Biochemist: Which surface of the target, a GNAT family acetyltransferase from Alphaproteobacteria, does this 94-residue minibinder cover?

The target sequence is: MTVEIKQATAPEDLRDAYGLVHALAEHEGSLEYLKITEEAFVKKAMGDSPEIFAFTAKLDGDIVGVATGFRRLHIWNGTHLVELDDLYVVEAARGFGIGTKLLYAVGALGKAENVPVRWMVNEDNEGAIRLYEHIGAKVWIKGVCWWTPENIPG

The starting binder is: MKFPLSKEELVKFFEQIAEAIKEGINSVPIELDAKPKNEEELEEVKEEVIELYLEYRGLSPEDPEYEFVKEGFSDNLLVYLNEEGKLIVEKVDI

The predicted pose of the binder on its target:
């Protein structure tokens, strides 16, 4: 068995990555929140300065995992940071450490650019939190606020 | 074997990991009786658990999947002392 982790840059690889993002959304019952189209996803991830990045994991040539993210400005730091958005491994490929390999691939971007890597974890996912602290990430708990236009005064 | 780890308990742990994957459970801990004293000894426990896992799988270094299985098991295998000073080995899936 052979695992290949790489940043997806070709359109076909980016479509495969979008397919797993779509599968993640279906798995979580969140498909109604997946607004970006495949075409837009591919376009945003292509080129010399892509708006988003995607890493794929292939097991014996079959796509089995994806990590997506982007670079965001951190105002106090005055630089960007690397944000990991989705991390997903198909059920049949779990238990082989593929999720961790994807996390480290994203980490390598932060290391190369000398900026932090940031992601979120549910507070009740105690095992993942222990893993993240073990690899040297600092974890702290904050609420996320979401204020839709129809509920904003004015 | 530097630490007297129970092979019987570890086989149950390995079986629990396989079942957890099927059920979507993302963390499987086990408490062991060994008493590592520092970070170096914790890493030695981790290496012994990995070797016992490979033995459980019937794999040796000449098998073509040996490094794949070894690396996949070793990733996300946590070995630490909990707040009570007990040795925990935990497999986490992310």
């Amino acid at each position: 068995m052979t695992v290949e982790i790489k940043q997806a840059t070709a359109p076909e690889d980016l479509r495969d990555a979008y397919g797993l993002v779509h599968a993640l959304a279906e798995h979580e019952g969140s498909l109604e929140y997946l607004k970006i189209t495949e075409e837009a996803f591919v376009k945003k991830a292509m080129g010399d300065s892509p708006e988003i990045f995607a890493f794929t994991a292939k097991l014996d040539g079959d796509i089995v995992g994806v990590a997506t993210g982007f670079r965001r400005l951190h105002i106090w730091n005055g630089t960007h940071l690397v944000e990991l958005d989705d991390l997903y491994v198909v059920e049949a490929a779990r238990g082989f450490g593929i999720g961790t390999k994807l996390l480290y691939a994203v980490g390598a971007l932060g290391k190369a650019e000398n900026v932090p890597v940031r992601w979120m974890v549910n507070e009740d996912n105690e095992g993942a939190i222990r893993l993240y602290e073990h690899i040297g990430a600092k974890v702290w708990i904050k609420g996320v606020c979401w204020w839709t236009p129809e509920n904003i005064p004015g | 074997m530097k630490f007297p780890l129970s092979k019987e308990e570890l086989v149950k742990f390995f079986e629990q990991i396989a079942e957890a994957i099927k059920e979507g459970i993302n963390s499987v801990p086990i408490e062991l009786d060994a008493k590592p004293k520092n970070e170096e000894e914790l890493e030695e426990v981790k290496e012994e658990v990995i070797e016992l896992y490979l033995e459980y799988r019937g794999l040796s270094p000449e098998d073509p999947e040996y490094e794949f299985v070894k690396e996949g098991f070793s990733d996300n295998l946590l070995v630490y002392l909990n707040e009570e000073g007990k040795l925990i080995v935990e497999k986490v899936d992310i």

Structural biologist: It covers the target's N-terminus, the loop from Arg94 to Gly97, and the helices bearing Thr100 and Lys101, and Arg130 and Leu131. All structures and binding outcomes here are computed predictions, with no measurement behind them. Each candidate is built on the best design so far, the template, and compared with it.

Biochemist: Is the binder with lysine 91 changed to arginine predicted to bind more strongly?

Structural biologist: Yes, predicted binding is far stronger, and this becomes the template. On the binder's third strand, lysine only grazes the target's Gly95, whereas arginine hydrogen bonds to its backbone. The longer reach of the guanidinium group may help, but the contacts explain the gain only partly: the binder's Asp93 loses its own bond to that backbone, and its Asp75 loses a salt bridge with the target's Lys101.

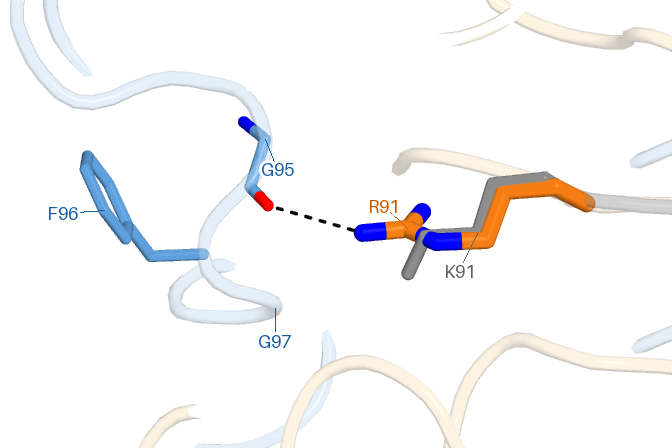
Lysine 91 (gray) to arginine (orange), with the target's Gly95, Phe96 and Gly97 in blue. These views use one predicted model apiece and draw its polar contacts as dashes; the text goes by what most predictions agree on, which may be fewer bonds.

Biochemist: How would you categorise leucine 78 to phenylalanine: affinity-enhancing, affinity-reducing or affinity-neutral?

Structural biologist: Strongly affinity-reducing in the prediction, so leucine stays. From the binder's second strand, it rests against the target's Arg130, Leu131 and His134. Phenylalanine keeps the latter two but loses Arg130, suggesting that a flat ring fits this helix less well than a branched side chain.

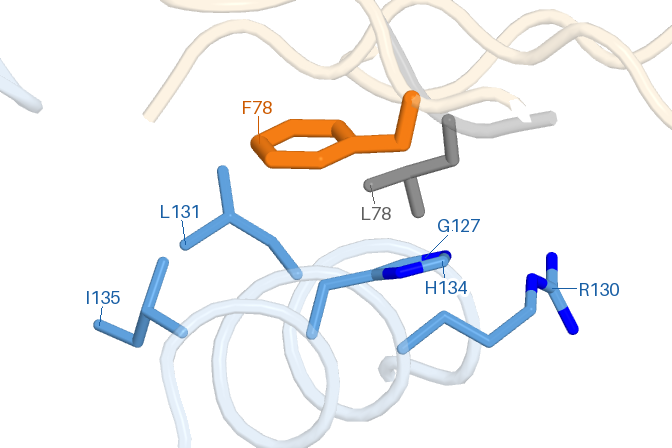
Leucine 78 to phenylalanine, beside the target's Arg130, Leu131 and His134.

Biochemist: Would phenylalanine 68 to leucine, together with tyrosine 80 to tryptophan, strengthen the binder's grip?

Structural biologist: Yes, modelled binding strengthens, and both mutations join the template. On the binder's third helix, Leu68 keeps the target's greasy Met1, Val3 and Phe96 patch but gives up Lys101. The binder's Glu65 and Val69 now reach the target's Met1 and Phe96 respectively, perhaps because leucine leaves more room. On the second strand, Trp80 still lies against the target's Arg130, without tyrosine's hydrogen bond. Neither mutation can be credited alone.

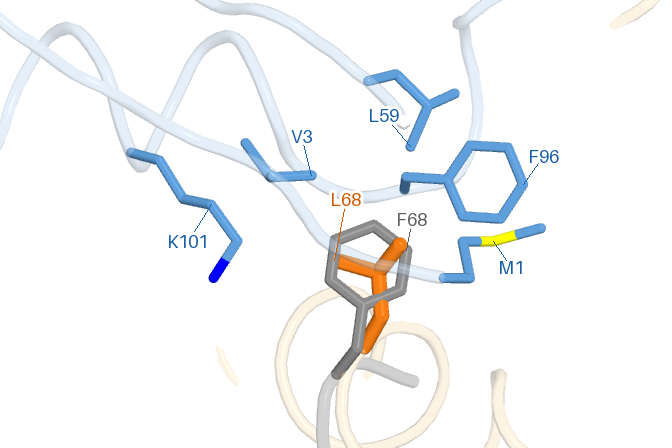
Phenylalanine 68 to leucine, near the target's Met1, Val3, Phe96 and Lys101.

Biochemist: Is leucine 42 to isoleucine predicted to give tighter binding?

Structural biologist: No, it appears comparable, and the template stands. Both isomers sit on the binder's second helix without lasting contact with the target.

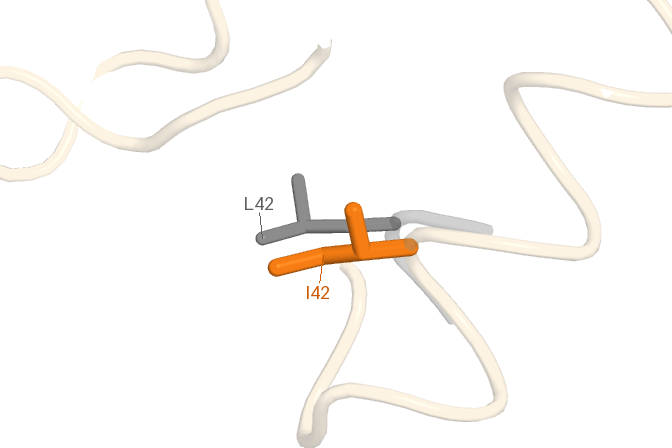
Leucine 42 to isoleucine, with no target residue near enough to show.

Biochemist: Which category fits asparagine 76 to isoleucine?

Structural biologist: Predicted to be affinity-reducing by a wide margin, so asparagine remains. From the binder's third helix it hydrogen bonds to the target's Thr100. Isoleucine's side chain cannot, and leans on the target's Gly95 instead. The lost bond probably matters, since renewed contacts from the binder's Asp75 to the target's Thr100 and Lys101, and from the binder's Asp93 to Gly95, do not compensate.

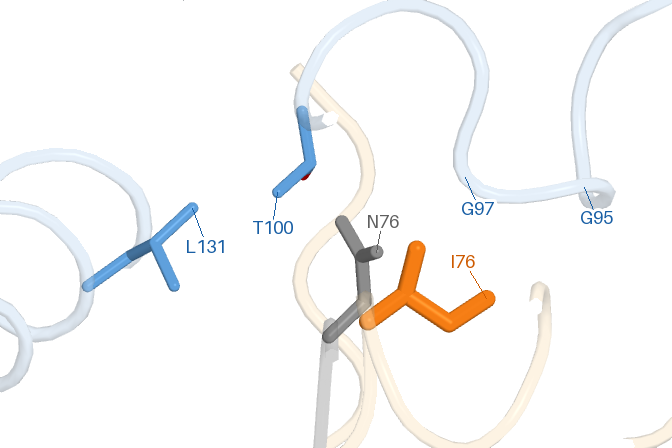
Asparagine 76 to isoleucine, near the target's Gly95 and Thr100.

Biochemist: Would arginine 91 to tyrosine plus aspartate 93 to glutamate tighten the hold?

Structural biologist: No, computed binding stays roughly where it was, and neither is kept. In this template Arg91 only brushes the target's Gly95, Phe96 and Gly97, and tyrosine brushes just Gly95. In the binder's terminal loop, the longer Glu93 turns faint contacts into packing against the target's Arg94 and a hydrogen bond to Gly95's backbone. The binder's Asn26 also bonds to the target's Asn125, while the binder's Ile94 leaves the target's Ala128. Gains and losses may cancel.

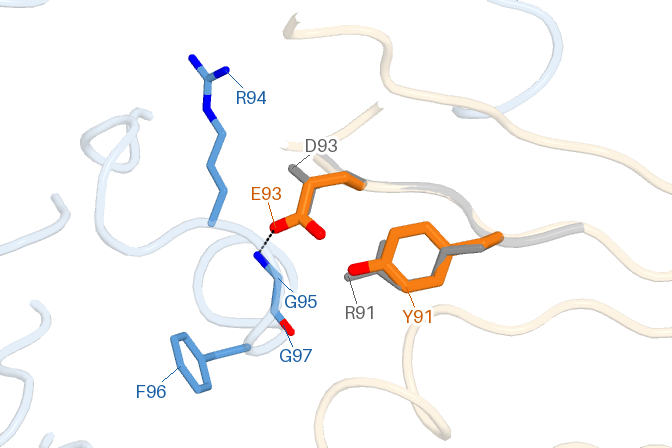
Aspartate 93 to glutamate and arginine 91 to tyrosine, along the target's Arg94 to Gly97.

Biochemist: Is the candidate with serine 27 to aspartate and leucine 68 to valine expected to bind more strongly?

Structural biologist: No, it is expected to bind more weakly, and is set aside. On the binder's first strand, Ser27 skims the target's Gly127 and Arg130, while aspartate makes no lasting contact. Val68 retains the target's Met1, Val3 and Phe96, but being shorter may fit them less snugly. Either mutation could be responsible, and the drop comes despite the binder's Asp75 regaining the target's Thr100 and Lys101.

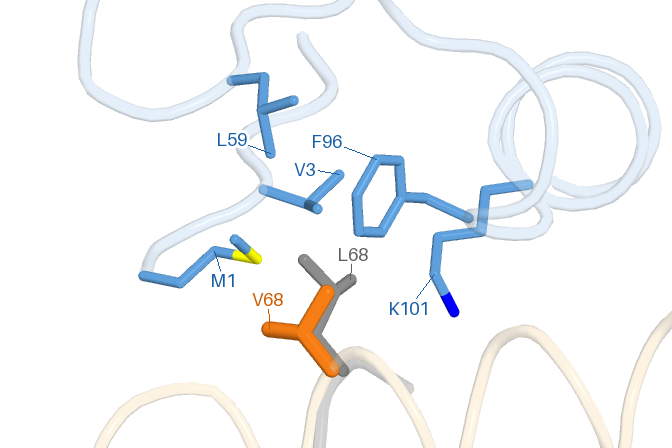
Leucine 68 to valine, facing the target's Met1, Val3 and Phe96.

Biochemist: How would you classify isoleucine 21 to tryptophan with arginine 91 to tyrosine?

Structural biologist: Affinity-neutral by prediction, leaving the template unchanged. On the binder's first helix, tryptophan meets the target's Arg94 and Gly95 just as isoleucine does, so its bulk finds no new partner. Tyr91 keeps only the light touch on Gly95. Again the binder's Asn26 gains the target's Asn125, and the binder's Ile94 loses the target's Ala128.

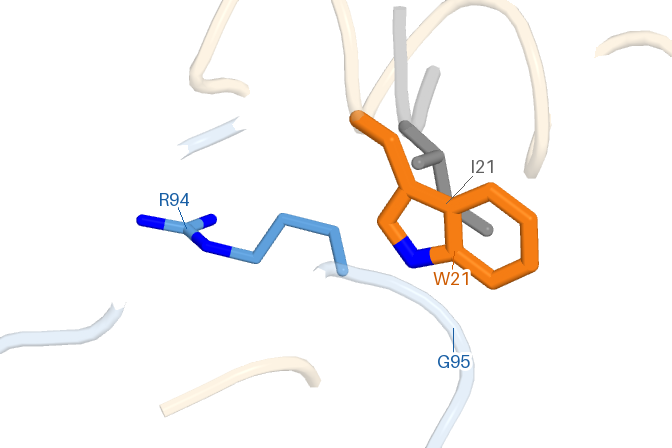
Isoleucine 21 to tryptophan, beside the target's Arg94 and Gly95.

Biochemist: Would aspartate 75 to leucine strengthen the grip?

Structural biologist: No, it weakens the predicted grip, so aspartate stays. On the binder's third helix, Asp75 lightly touches the target's Thr100, Lys101, Tyr104 and Leu131. Leucine settles against Thr100 and Lys101, and the binder's Glu71 adds packing on that lysine. Removing a negative charge beside it plausibly costs more than the packing returns.

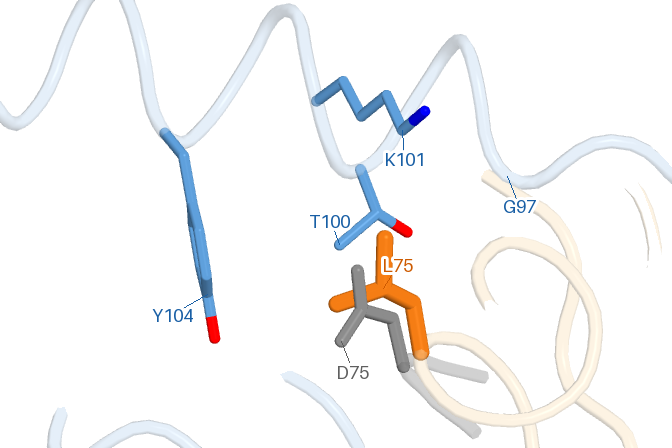
Aspartate 75 to leucine, near the target's Thr100, Lys101 and Tyr104.

Biochemist: Is isoleucine 94 to leucine predicted to improve binding?

Structural biologist: No, it looks comparable, and isoleucine is retained. This C-terminal binder residue nestles among the target's Gly99, Thr100, Leu103, Ala128, Leu131 and Tyr132. Leucine reaches all but Leu103, so this largely hydrophobic pocket seems to accept either shape.

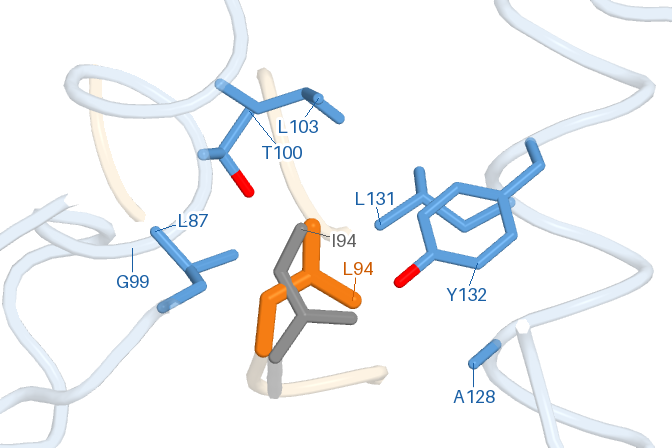
Isoleucine 94 to leucine, among the target's Thr100, Leu103, Ala128, Leu131 and Tyr132.

Biochemist: Where does glutamate 65 to arginine with leucine 78 to proline fall?

Structural biologist: It is predicted to be affinity-reducing, and neither carries forward. On the binder's third helix, either residue at 65 lies against the target's Met1. Pro78 keeps the target's Leu131 and His134 but, like phenylalanine, loses Arg130. Proline also suits strands poorly, although the charge reversal at 65 could contribute.

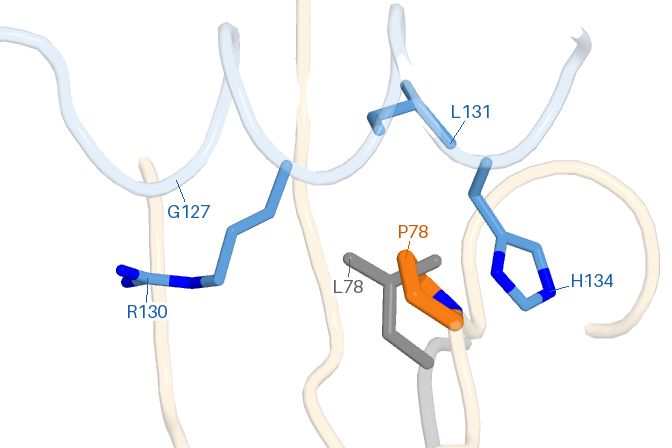
Leucine 78 to proline, beside the target's Arg130, Leu131 and His134.

Biochemist: Would valine 45 to isoleucine give a firmer hold?

Structural biologist: No, modelled binding hardly moves, so valine stays. The extra carbon is on the binder's second helix, where neither residue steadily engages the target.

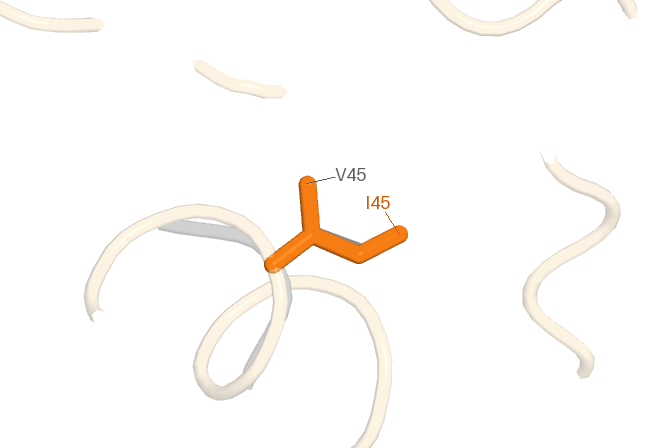
Valine 45 to isoleucine, with no target residue in range.

Biochemist: Is glutamate 83 to lysine predicted to make a stronger binder?

Structural biologist: No, it appears similar, and the template stands. The charge flips in a binder loop that has no persistent partner on the target before or after.

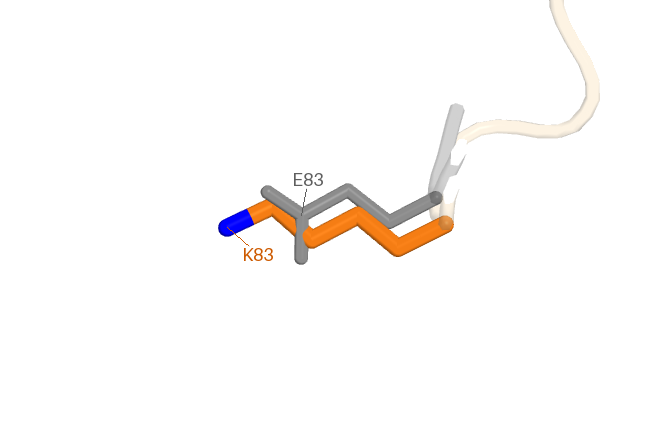
Glutamate 83 to lysine, with no target residue close enough to draw.

Biochemist: How would you categorise proline 29 to alanine?

Structural biologist: Affinity-neutral as computed, so proline remains. With or without the ring, this position on the binder's first strand makes no sustained target contact.

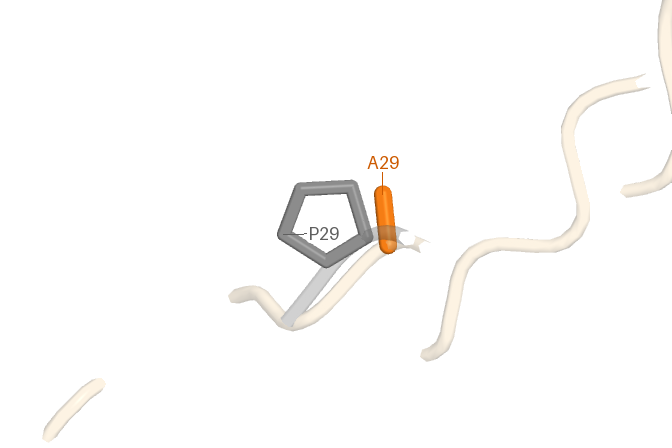
Proline 29 to alanine, with no target residue nearby.

Biochemist: Would leucine 78 to tryptophan strengthen the grip?

Structural biologist: No, the predicted grip is far weaker, and leucine is kept. Tryptophan holds the target's Leu131 and His134 and reaches Ile135, but loses Arg130. Every replacement tried here shares that loss, which suggests that leucine's fit against Arg130 matters more than added bulk.

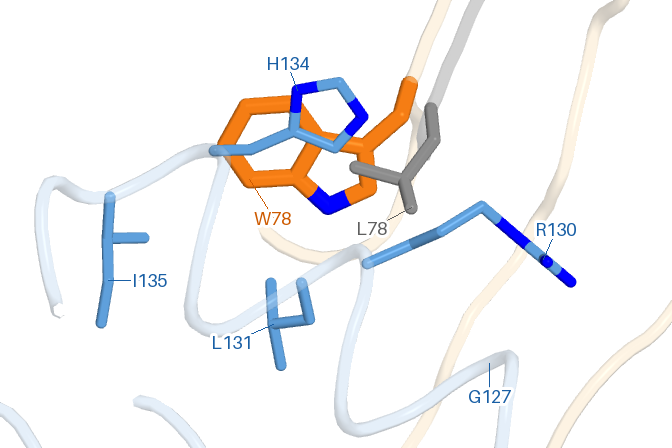
Leucine 78 to tryptophan, beside the target's Arg130, Leu131, His134 and Ile135.

Biochemist: Which design comes out best overall?

Structural biologist: The third candidate, carrying lysine 91 to arginine, phenylalanine 68 to leucine and tyrosine 80 to tryptophan. It is predicted to bind far better than the start, with a confidently modelled interface.

Its sequence is: MKFPLSKEELVKFFEQIAEAIKEGINSVPIELDAKPKNEEELEEVKEEVIELYLEYRGLSPEDPEYELVKEGFSDNLLVWLNEEGKLIVERVDI

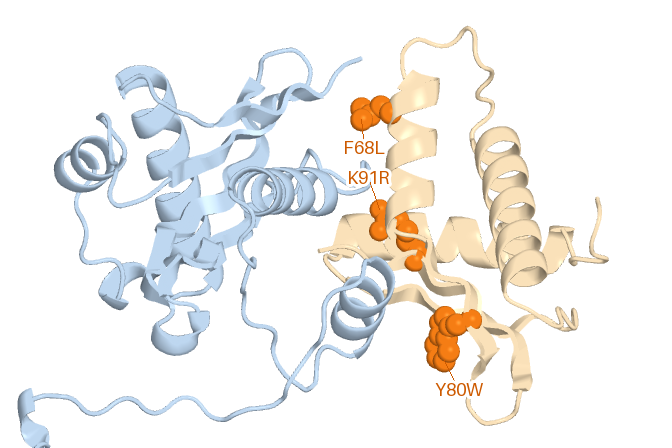
The final complex, with the target pale blue, the binder pale orange and the mutated side chains as orange spheres.

Biochemist: So what does this target want from a binder?

Structural biologist: The predictions favor medium-sized aliphatic side chains on its hydrophobic patches: the binder's Leu78 against the target's Arg130, Leu131 and His134, and isoleucine or leucine at binder position 94 in the pocket between the helices. They also favor the binder's Leu68 and Trp80 as a pair, the former on the target's Met1, Val3 and Phe96, the latter on its Arg130. The binder's Ile21 covers the target's Arg94 and Gly95, and the binder's Val92 covers the target's Gly127 and Leu131.

Among polar binder residues, they favor Asn76 bonding to the target's Thr100, Arg91 by the target's Gly95 loop, and Asp75 near the target's Lys101. The binder's Glu71 and Glu90 form salt bridges with the target's Lys101 and Arg130 respectively, though no candidate tests them.

They argue most strongly against aromatic rings at binder position 78 and isoleucine at 76, and also against leucine at 75 and the pairs Asp27 with Val68 and Arg65 with Pro78. The mutations away from the interface leave predicted binding about the same.